Engineer: The target is a C4-type zinc ribbon domain-containing protein from Nitrospirota: MKDTLKFLIDLQEKDSGILKKRAFIDKVPLRIFEKDEPLKRANVELESIKHKNEALLKKKRDKEASLNDINEKINKMKSRAADLKTNKEYQAHLKEIETFEKDISTAEENILMIMEELDNSLKQQEEKAKNVASETDKINAFKKELEQEVEKYEKELSLLKDEREKLSSAIDPDTYKTYMTLLKTGSGVAVTQAKNEICLGCDMNIPPQLFVELKKNQEIIQCQQCRRILYYSDTE

The starting design is an 83-residue minibinder: PDEFDFYEDDFEEYFNAIFREYRQIMKLILKKFKENRDSGDDGFDDDDIQLLKKFMKWFMKFLEDYLYWRDLFFDDDDEEDED

Backbone model:
């Protein structure tokens, strides 16, 4: 009878280890998904900033091209000034040049405004990209550690399953069936200590007559409240 | 301490809760594939395919674990013999 209880205690230790490792592995994809969602959102935001900056760069290049076209027109108009024959023609030509020079000044102001906005937005892009890269590295390291721990647990589970099969085959079939039922319904605790006439599995009192029978160690005794298999130990 | 509370009081409730989370994630992944095809893009890059493969591998492993525990905790043959 003591040997049977020792086998049940050892079997429960193996099964507790198996259940704990299974629970860890089952939740790994959920833990990874929780980490990935904020990173996905951060990447979408970074991509939005990149598209804004590309549009600003294009706008800047378009304005610079327009400025060059205006400068070419002014240069042609200046070179043609020597061909003008009347003062009225010359004054009209100068006034036209002044209009284009004002357009140049306006275009230059617009380019400076675009450059200032681009400068600020490029700083935002760089800072965000650095943060995204840092978070990506942390999450990839976390995933790698989880995957390594899963691989370790799978190997340990294989060994634990082999060991439990050996233990279970040495236990009387009726007792083993009782143990498995209790393991399922007792949240992984089928065997527990009775101490000071109290079941440590459910904290309820054990009738004194039953506790005396438990101390005799002659038969399998179950708690009347939670049905867990009881064992007695006079060690503290 | 409460370190021993790895599962809810009912193994079936634990399995169903985890299974629902896996199904929800699968639906999100498949929705992405459908949206890519409907938009007229190439639809399927290597990253999306690898995500699906990795998630399917975990899902199959979860089902194997469930079947292992079902065989240990439930004797369906005994229940089939009852009237």
């Amino acid at each position: 009878m003591k040997d049977t209880l020792k086998f049940l205690i050892d079997l429960q230790e193996k099964d507790s280890g198996i259940l704990k490792k299974r629970a860890f592995i089952d939740k790994v994809p959920l833990r990874i998904f929780e980490k990935d969602e904020p990173l996905k959102r951060a990447n979408v935001e970074l991509e939005s900033i990149k598209h804004k900056n590309e549009a600003l760069l294009k706008k800047k290049r378009d304005k610079e091209a327009s400025l060059n076209d205006i400068n070419e027109k002014i240069n042609k108009m200046k070179s043609r000034a020597a061909d003008l024959k009347t003062n009225k023609e010359y004054q009209a030509h100068l006034k036209e040049i002044e209009t284009f020079e004002k357009d140049i000044s306006t275009a230059e102001e617009n380019i400076l405004m675009i450059m200032e906005e681009l400068d600020n937005s490029l700083k935002q892009q760089e800072e965000k990209a650095k943060n995204v890269a840092s978070e990506t590295d942390k999450i990839n390291a976390f995933k790698k550690e989880l995957e390594q721990e899963v691989e370790k647990y799978e190997k340990e589970l294989s060994l634990l399953k082999d060991e439990r099969e050996k233990l279970s085959s040495a236990i009387d079939p009726d007792t083993y069936k009782t143990y498995m039922t209790l393991l399922k319904t007792g949240s992984g605790v089928a065997v527990t200590q009775a101490k000071n006439e109290i079941c440590l599995g459910c904290d309820m009192n054990i009738p004194p007559q039953l506790f005396v029978e438990l101390k005799k160690n002659q038969e399998i005794i179950q708690c009347q409240q939670c049905r867990r298999i009881l064992y007695y130990s006079d060690t503290e | 301490p409460d370190e021993f509370d790895f599962y809810e009081d009912d193994f079936e409730e634990y399995f169903n809760a985890i299974f629902r989370e896996y199904r929800q994630i699968m639906k999100l992944i498949l929705k992405k594939f459908k949206e890519n095809r409907d938009s007229g893009d190439d639809g399927f890059d290597d990253d999306d395919i690898q995500l699906l493969k990795k998630f399917m591998k975990w899902f199959m492993k979860f089902l194997e674990d469930y079947l292992y525990w079902r065989d240990l905790f439930f004797d369906d043959d005994d229940e089939e013999d009852e009237d």

How does it sit?

Analyst: The structures and outcomes here are all computed, plausible but unconfirmed by measurement. Two binder helices lie against a mostly helical surface. On the first, Y22, I25 and L28 cover target P29, L30 and F33. On the second, W58 meets target P29 and I32, D65 pairs with R22, W69 rests on I18, L19 and R22, and F73 reaches M180, L183 and K184.

Engineer: Does Y68W damage the interface?

Analyst: No, it likely benefits binding. On the second helix, tyrosine touches only target K161, while tryptophan also reaches I18 and R164. The broader ring probably covers more nonpolar surface, including the stems of those basic residues. This mutant becomes the template, the design that further replacements build on.

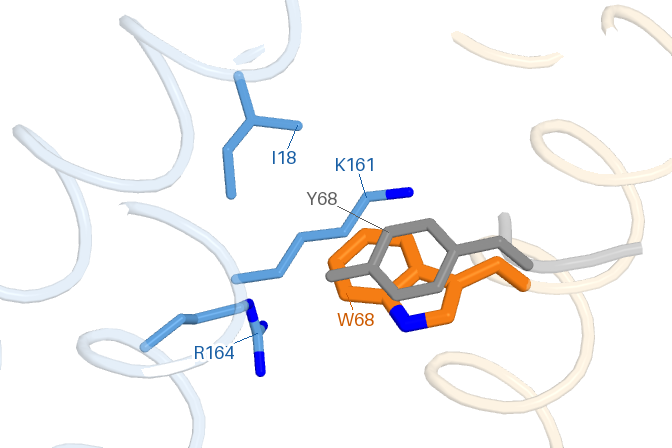
Y68W beside target I18, K161 and R164, with the old side chain gray, the new one orange and target residues blue. The close-ups each come from a single predicted structure, whose polar contacts are dashed; a bond that most other predictions lack is treated as absent in the text.

Engineer: Does W58K weaken the interaction?

Analyst: Yes, severely, by prediction, and no reliable binding pose emerges. Tryptophan sits against target I25, V28, P29 and V150. A slender, charged lysine presumably cannot cover that hydrophobic patch. The template stays.

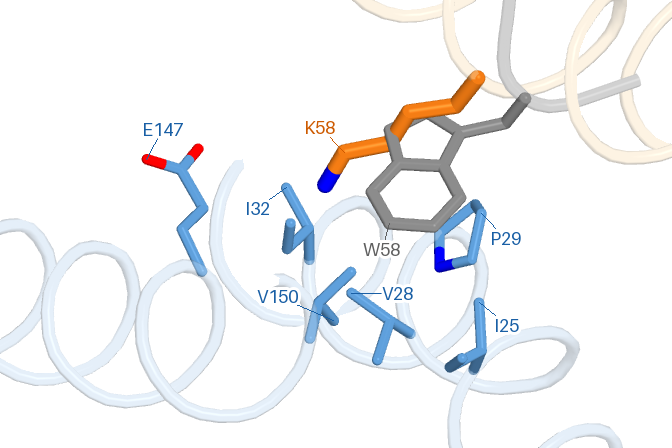
W58K overlaid on the earlier pose, near target I25, V28, P29 and V150.

Engineer: I need a binder at least as good as the template. Does L51M+F74K clear that bar?

Analyst: Yes, it is predicted to surpass it, and both replacements are kept. Both lie on the second helix. Position 51 has no lasting target contact either way, and lysine gives up F74's faint touch on target K184. The contacts don't explain the gain or say which replacement supplies it.

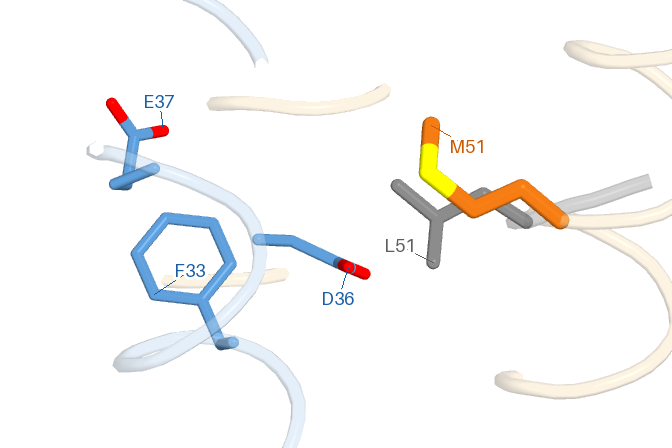
L51M near target F33, D36 and E37.

Engineer: Would K32R+D65S hurt the interface?

Analyst: Yes, binding likely suffers, so neither is kept. On the first helix, R32 adds a salt bridge to target E37 but stays near the like-charged K40. S65 hydrogen-bonds to target R22, yet forfeits aspartate's salt bridges to R22 and K161. Removing an acid between two bases may be the cost, though the replacements aren't separated.

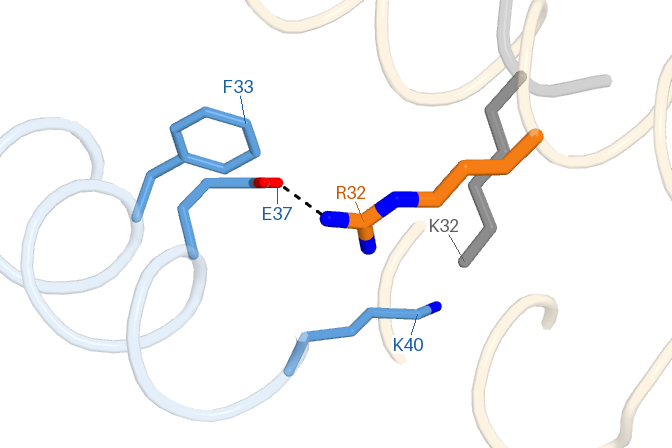
K32R near target F33, E37 and K40.

Engineer: Is the interaction weaker with W58Y+D78G?

Analyst: No, it looks essentially unaffected in the model, and the template stays. Tyrosine covers the same four target residues as tryptophan, so a smaller ring seems sufficient. Position 78, in a loop, has no persistent contact before or after.

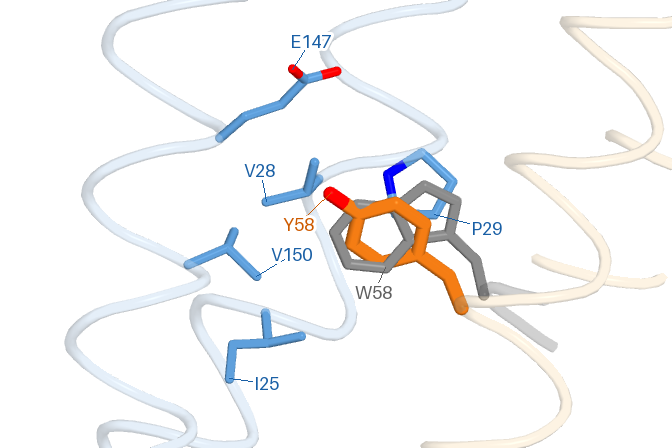
W58Y near target I25, V28, P29 and V150.

Engineer: Does K34L at least match the template?

Analyst: No, it is predicted to fall short and is dropped. Neither side chain at this first-helix position engages the target. Elsewhere, binder Y22 loses its hydrogen bond to target D26's backbone and its contact with L30, but why the pose shifts is unclear.

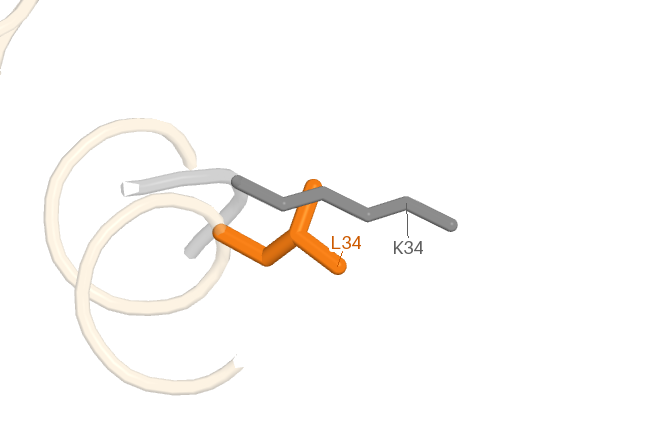
K34L with the old binder overlaid on the new pose and no target residue close enough to draw.

Engineer: Does F6Y+L72E+E79S damage the interface?

Analyst: Yes, binding likely suffers, and the template stands. Loop residue 6 leaves target L19 and only grazes A23 and K27. On the second helix, E72 trades leucine's packing against target R164 for a hydrogen bond to Y176, while position 79 stays out of contact. Binder W68 also loses target I18 and K161. Reduced nonpolar contact is a plausible cause, but no single replacement can be blamed.

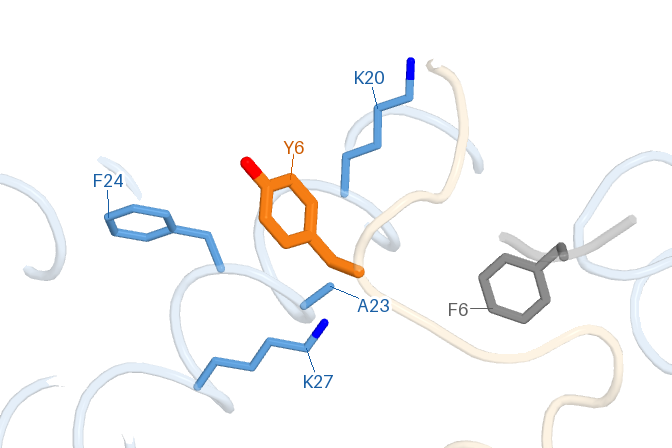
F6Y near target K20, A23, F24 and K27, with the old binder overlaid on the new pose.

Engineer: Does F6L+Y22M+F73R weaken the interaction?

Analyst: Yes, the predicted loss is large, with no dependable pose, so it is discarded. Three rings go at once: F6 from target L19, Y22 from P29 and L30, and F73 from M180 and K184. Methionine also cannot reproduce Y22's hydrogen bond, and arginine could repel K184. Any of these might contribute.

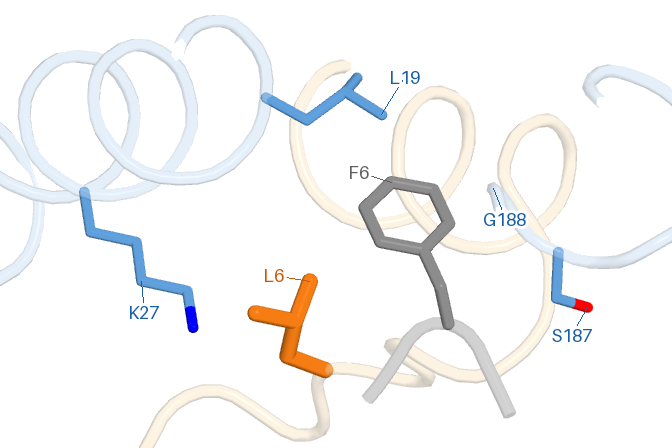
F6L overlaid on the earlier pose, near target L19, K27, S187 and G188.

Engineer: Does F4D+F11I+D76A meet the template's standard?

Analyst: Yes, it is expected to match it, without displacing it. Loop position 4 has no stable contact either way. On the first helix, I11 keeps phenylalanine's contact with target L19 and adds L183. On the second, A76 newly touches Y176 and M180. The extra contacts bring no evident net gain.

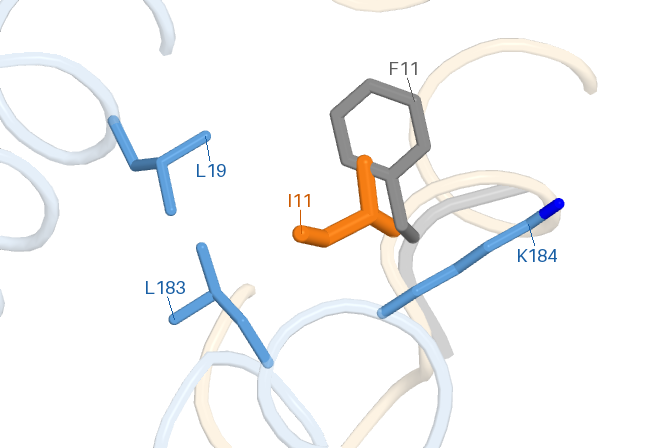
F11I near target L19, L183 and K184.

Engineer: Is D75G harmful to the interface?

Analyst: Yes, binding likely suffers, so aspartate stays. It only brushes target K177, and glycine loses even that. Glycine may loosen the second helix, which could explain why binder W58 slips off target I25 and V150.

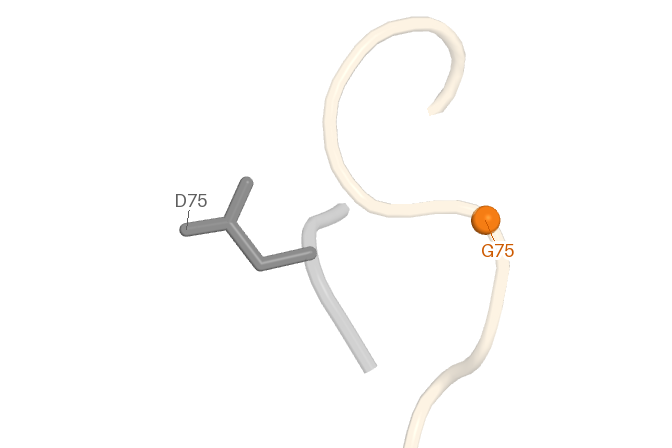
D75G with the old binder overlaid on the new pose and no target residue close enough to draw.

Engineer: Does W58Y alone weaken the interaction?

Analyst: No, the modelled interaction is about the same, and the template is unchanged. Tyrosine again covers target I25, V28, P29 and V150, suggesting that the earlier D78G was hiding neither a gain nor a loss.

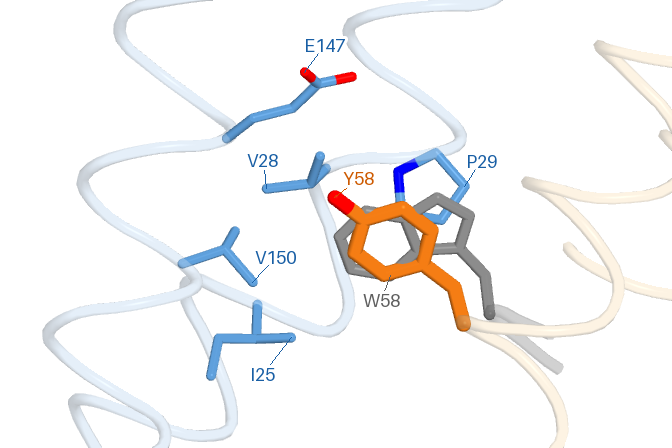
W58Y on its own, near target I25, V28, P29 and V150.

Engineer: Is D10S+I18R+W58Y at least as good as the template?

Analyst: Yes, it is predicted to be better, and all three are carried forward. Loop residue 10 still skims target K184 and S187, and Y58 holds the same patch. On the first helix, I18 hardly reaches target D26, whereas R18 lies against it, despite the like-charged K27 nearby. Since W58Y alone changes little, the gain probably involves the other replacements. Arginine beside an acid is an appealing explanation, but it isn't isolated.

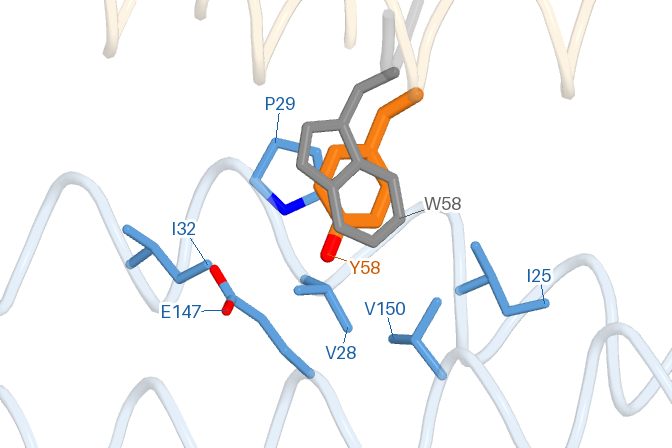
W58Y in the triple mutant, near target I25, V28, P29 and V150.

Engineer: Would E21Q+Y58F+D76E damage the interface?

Analyst: No, binding likely holds, though the template stays. On the first helix, Q21 swaps a salt bridge with target K27 for a hydrogen bond to D26's backbone. Position 76 moves from target K177 to Y176 and M180. F58 keeps tyrosine's contacts, suggesting that the ring matters more than the hydroxyl.

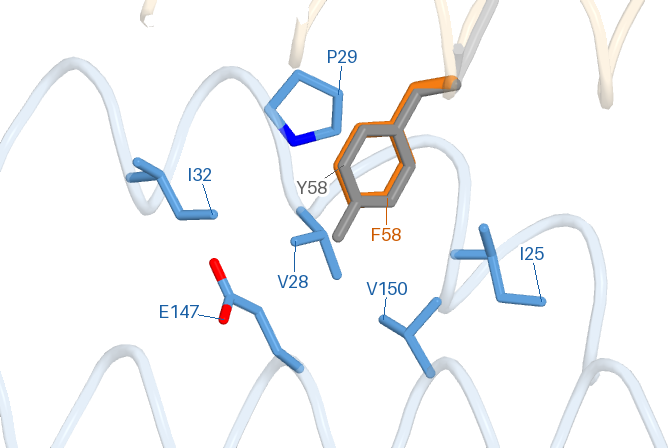
Y58F near target I25, V28, P29 and V150.

Engineer: Does S10T+E35D loosen the interaction?

Analyst: No, the prediction is essentially unchanged, as is the template. T10 adds target T185 to serine's glancing contacts. The shorter D35, on the first helix, loses the salt bridge to target K40, which therefore seems dispensable in this combination.

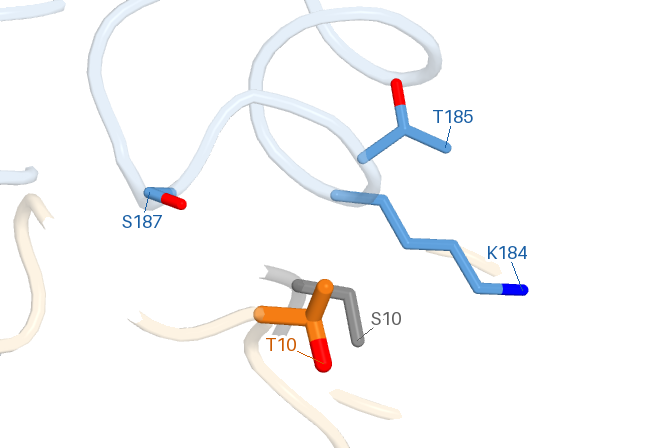
S10T near target K184, T185 and S187.

Engineer: Does I25A clear the bar set by the template?

Analyst: Yes, it is predicted to exceed it and becomes the template. On the binder's first helix, isoleucine touches target P29 and L30, while alanine keeps only L30. Elsewhere, binder D9 regains a backbone hydrogen bond to target S187, and R18 settles against R22, which loses its salt bridge with binder D65. The smaller, helix-friendly side chain may let the binder seat more comfortably.

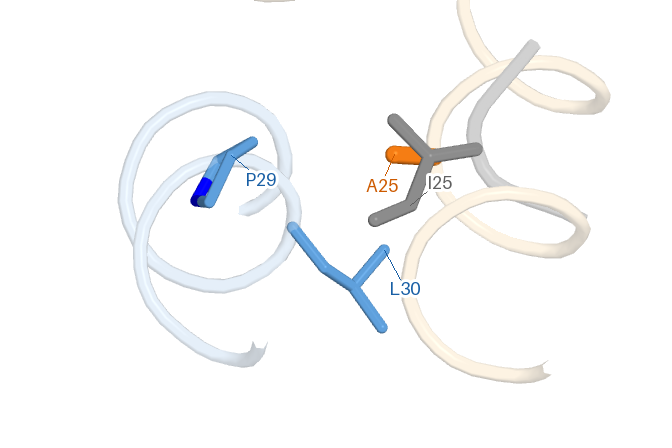
I25A near target P29 and L30.

Engineer: Does E12P harm the interface?

Analyst: No, binding likely holds, and the template stays. Glutamate has no lasting contact, and proline just grazes target K184. The position lies near the start of the first helix, where proline is often tolerated.

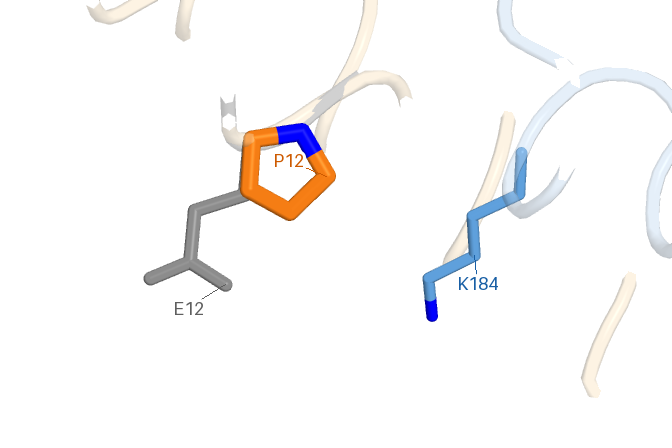
E12P near target K184.

Engineer: Which design comes out best?

Analyst: It carries D10S+I18R+I25A+L51M+W58Y+Y68W+F74K, and is predicted to bind far better than the start, with a confidently modelled interface: PDEFDFYEDSFEEYFNARFREYRQAMKLILKKFKENRDSGDDGFDDDDIQMLKKFMKYFMKFLEDYLWWRDLFKDDDDEEDED

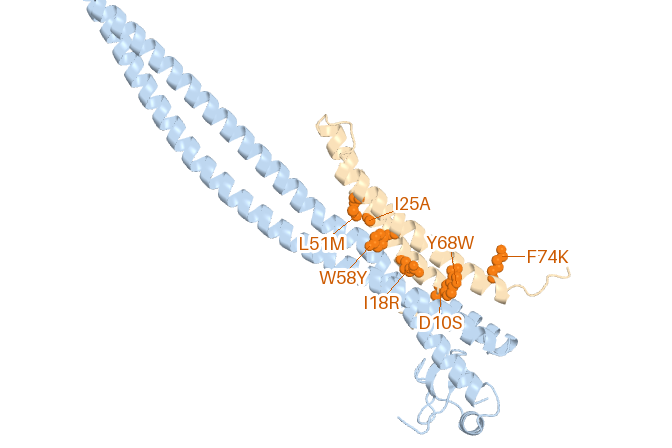
The final complex, with the target pale blue, the binder pale orange and side chains that differ from the start as orange spheres.

Engineer: So what does this target want from a binder?

Analyst: The predictions favor an aromatic ring at binder position 58 over target I25, V28, P29 and V150, and tryptophan at 68 against I18, K161 and R164. Binder F6, F11 and W69 cover target L19, F73 covers M180 and K184, and L28, I29 and M51 meet F33. Small alanine is preferred to isoleucine at binder position 25, beside target L30.

Among polar contacts, the best model pairs binder R18 and Y22 with target D26, D65 with K161, and K54 with E147, while the backbone of binder residues 8 to 10 hydrogen-bonds to S187.

The predictions argue against lysine at 58, glycine at 75 and leucine at 34. Less certainly, because those replacements come in groups, they discourage removing the acid at 65, the leucine at 72 or the rings at 6, 22 and 73.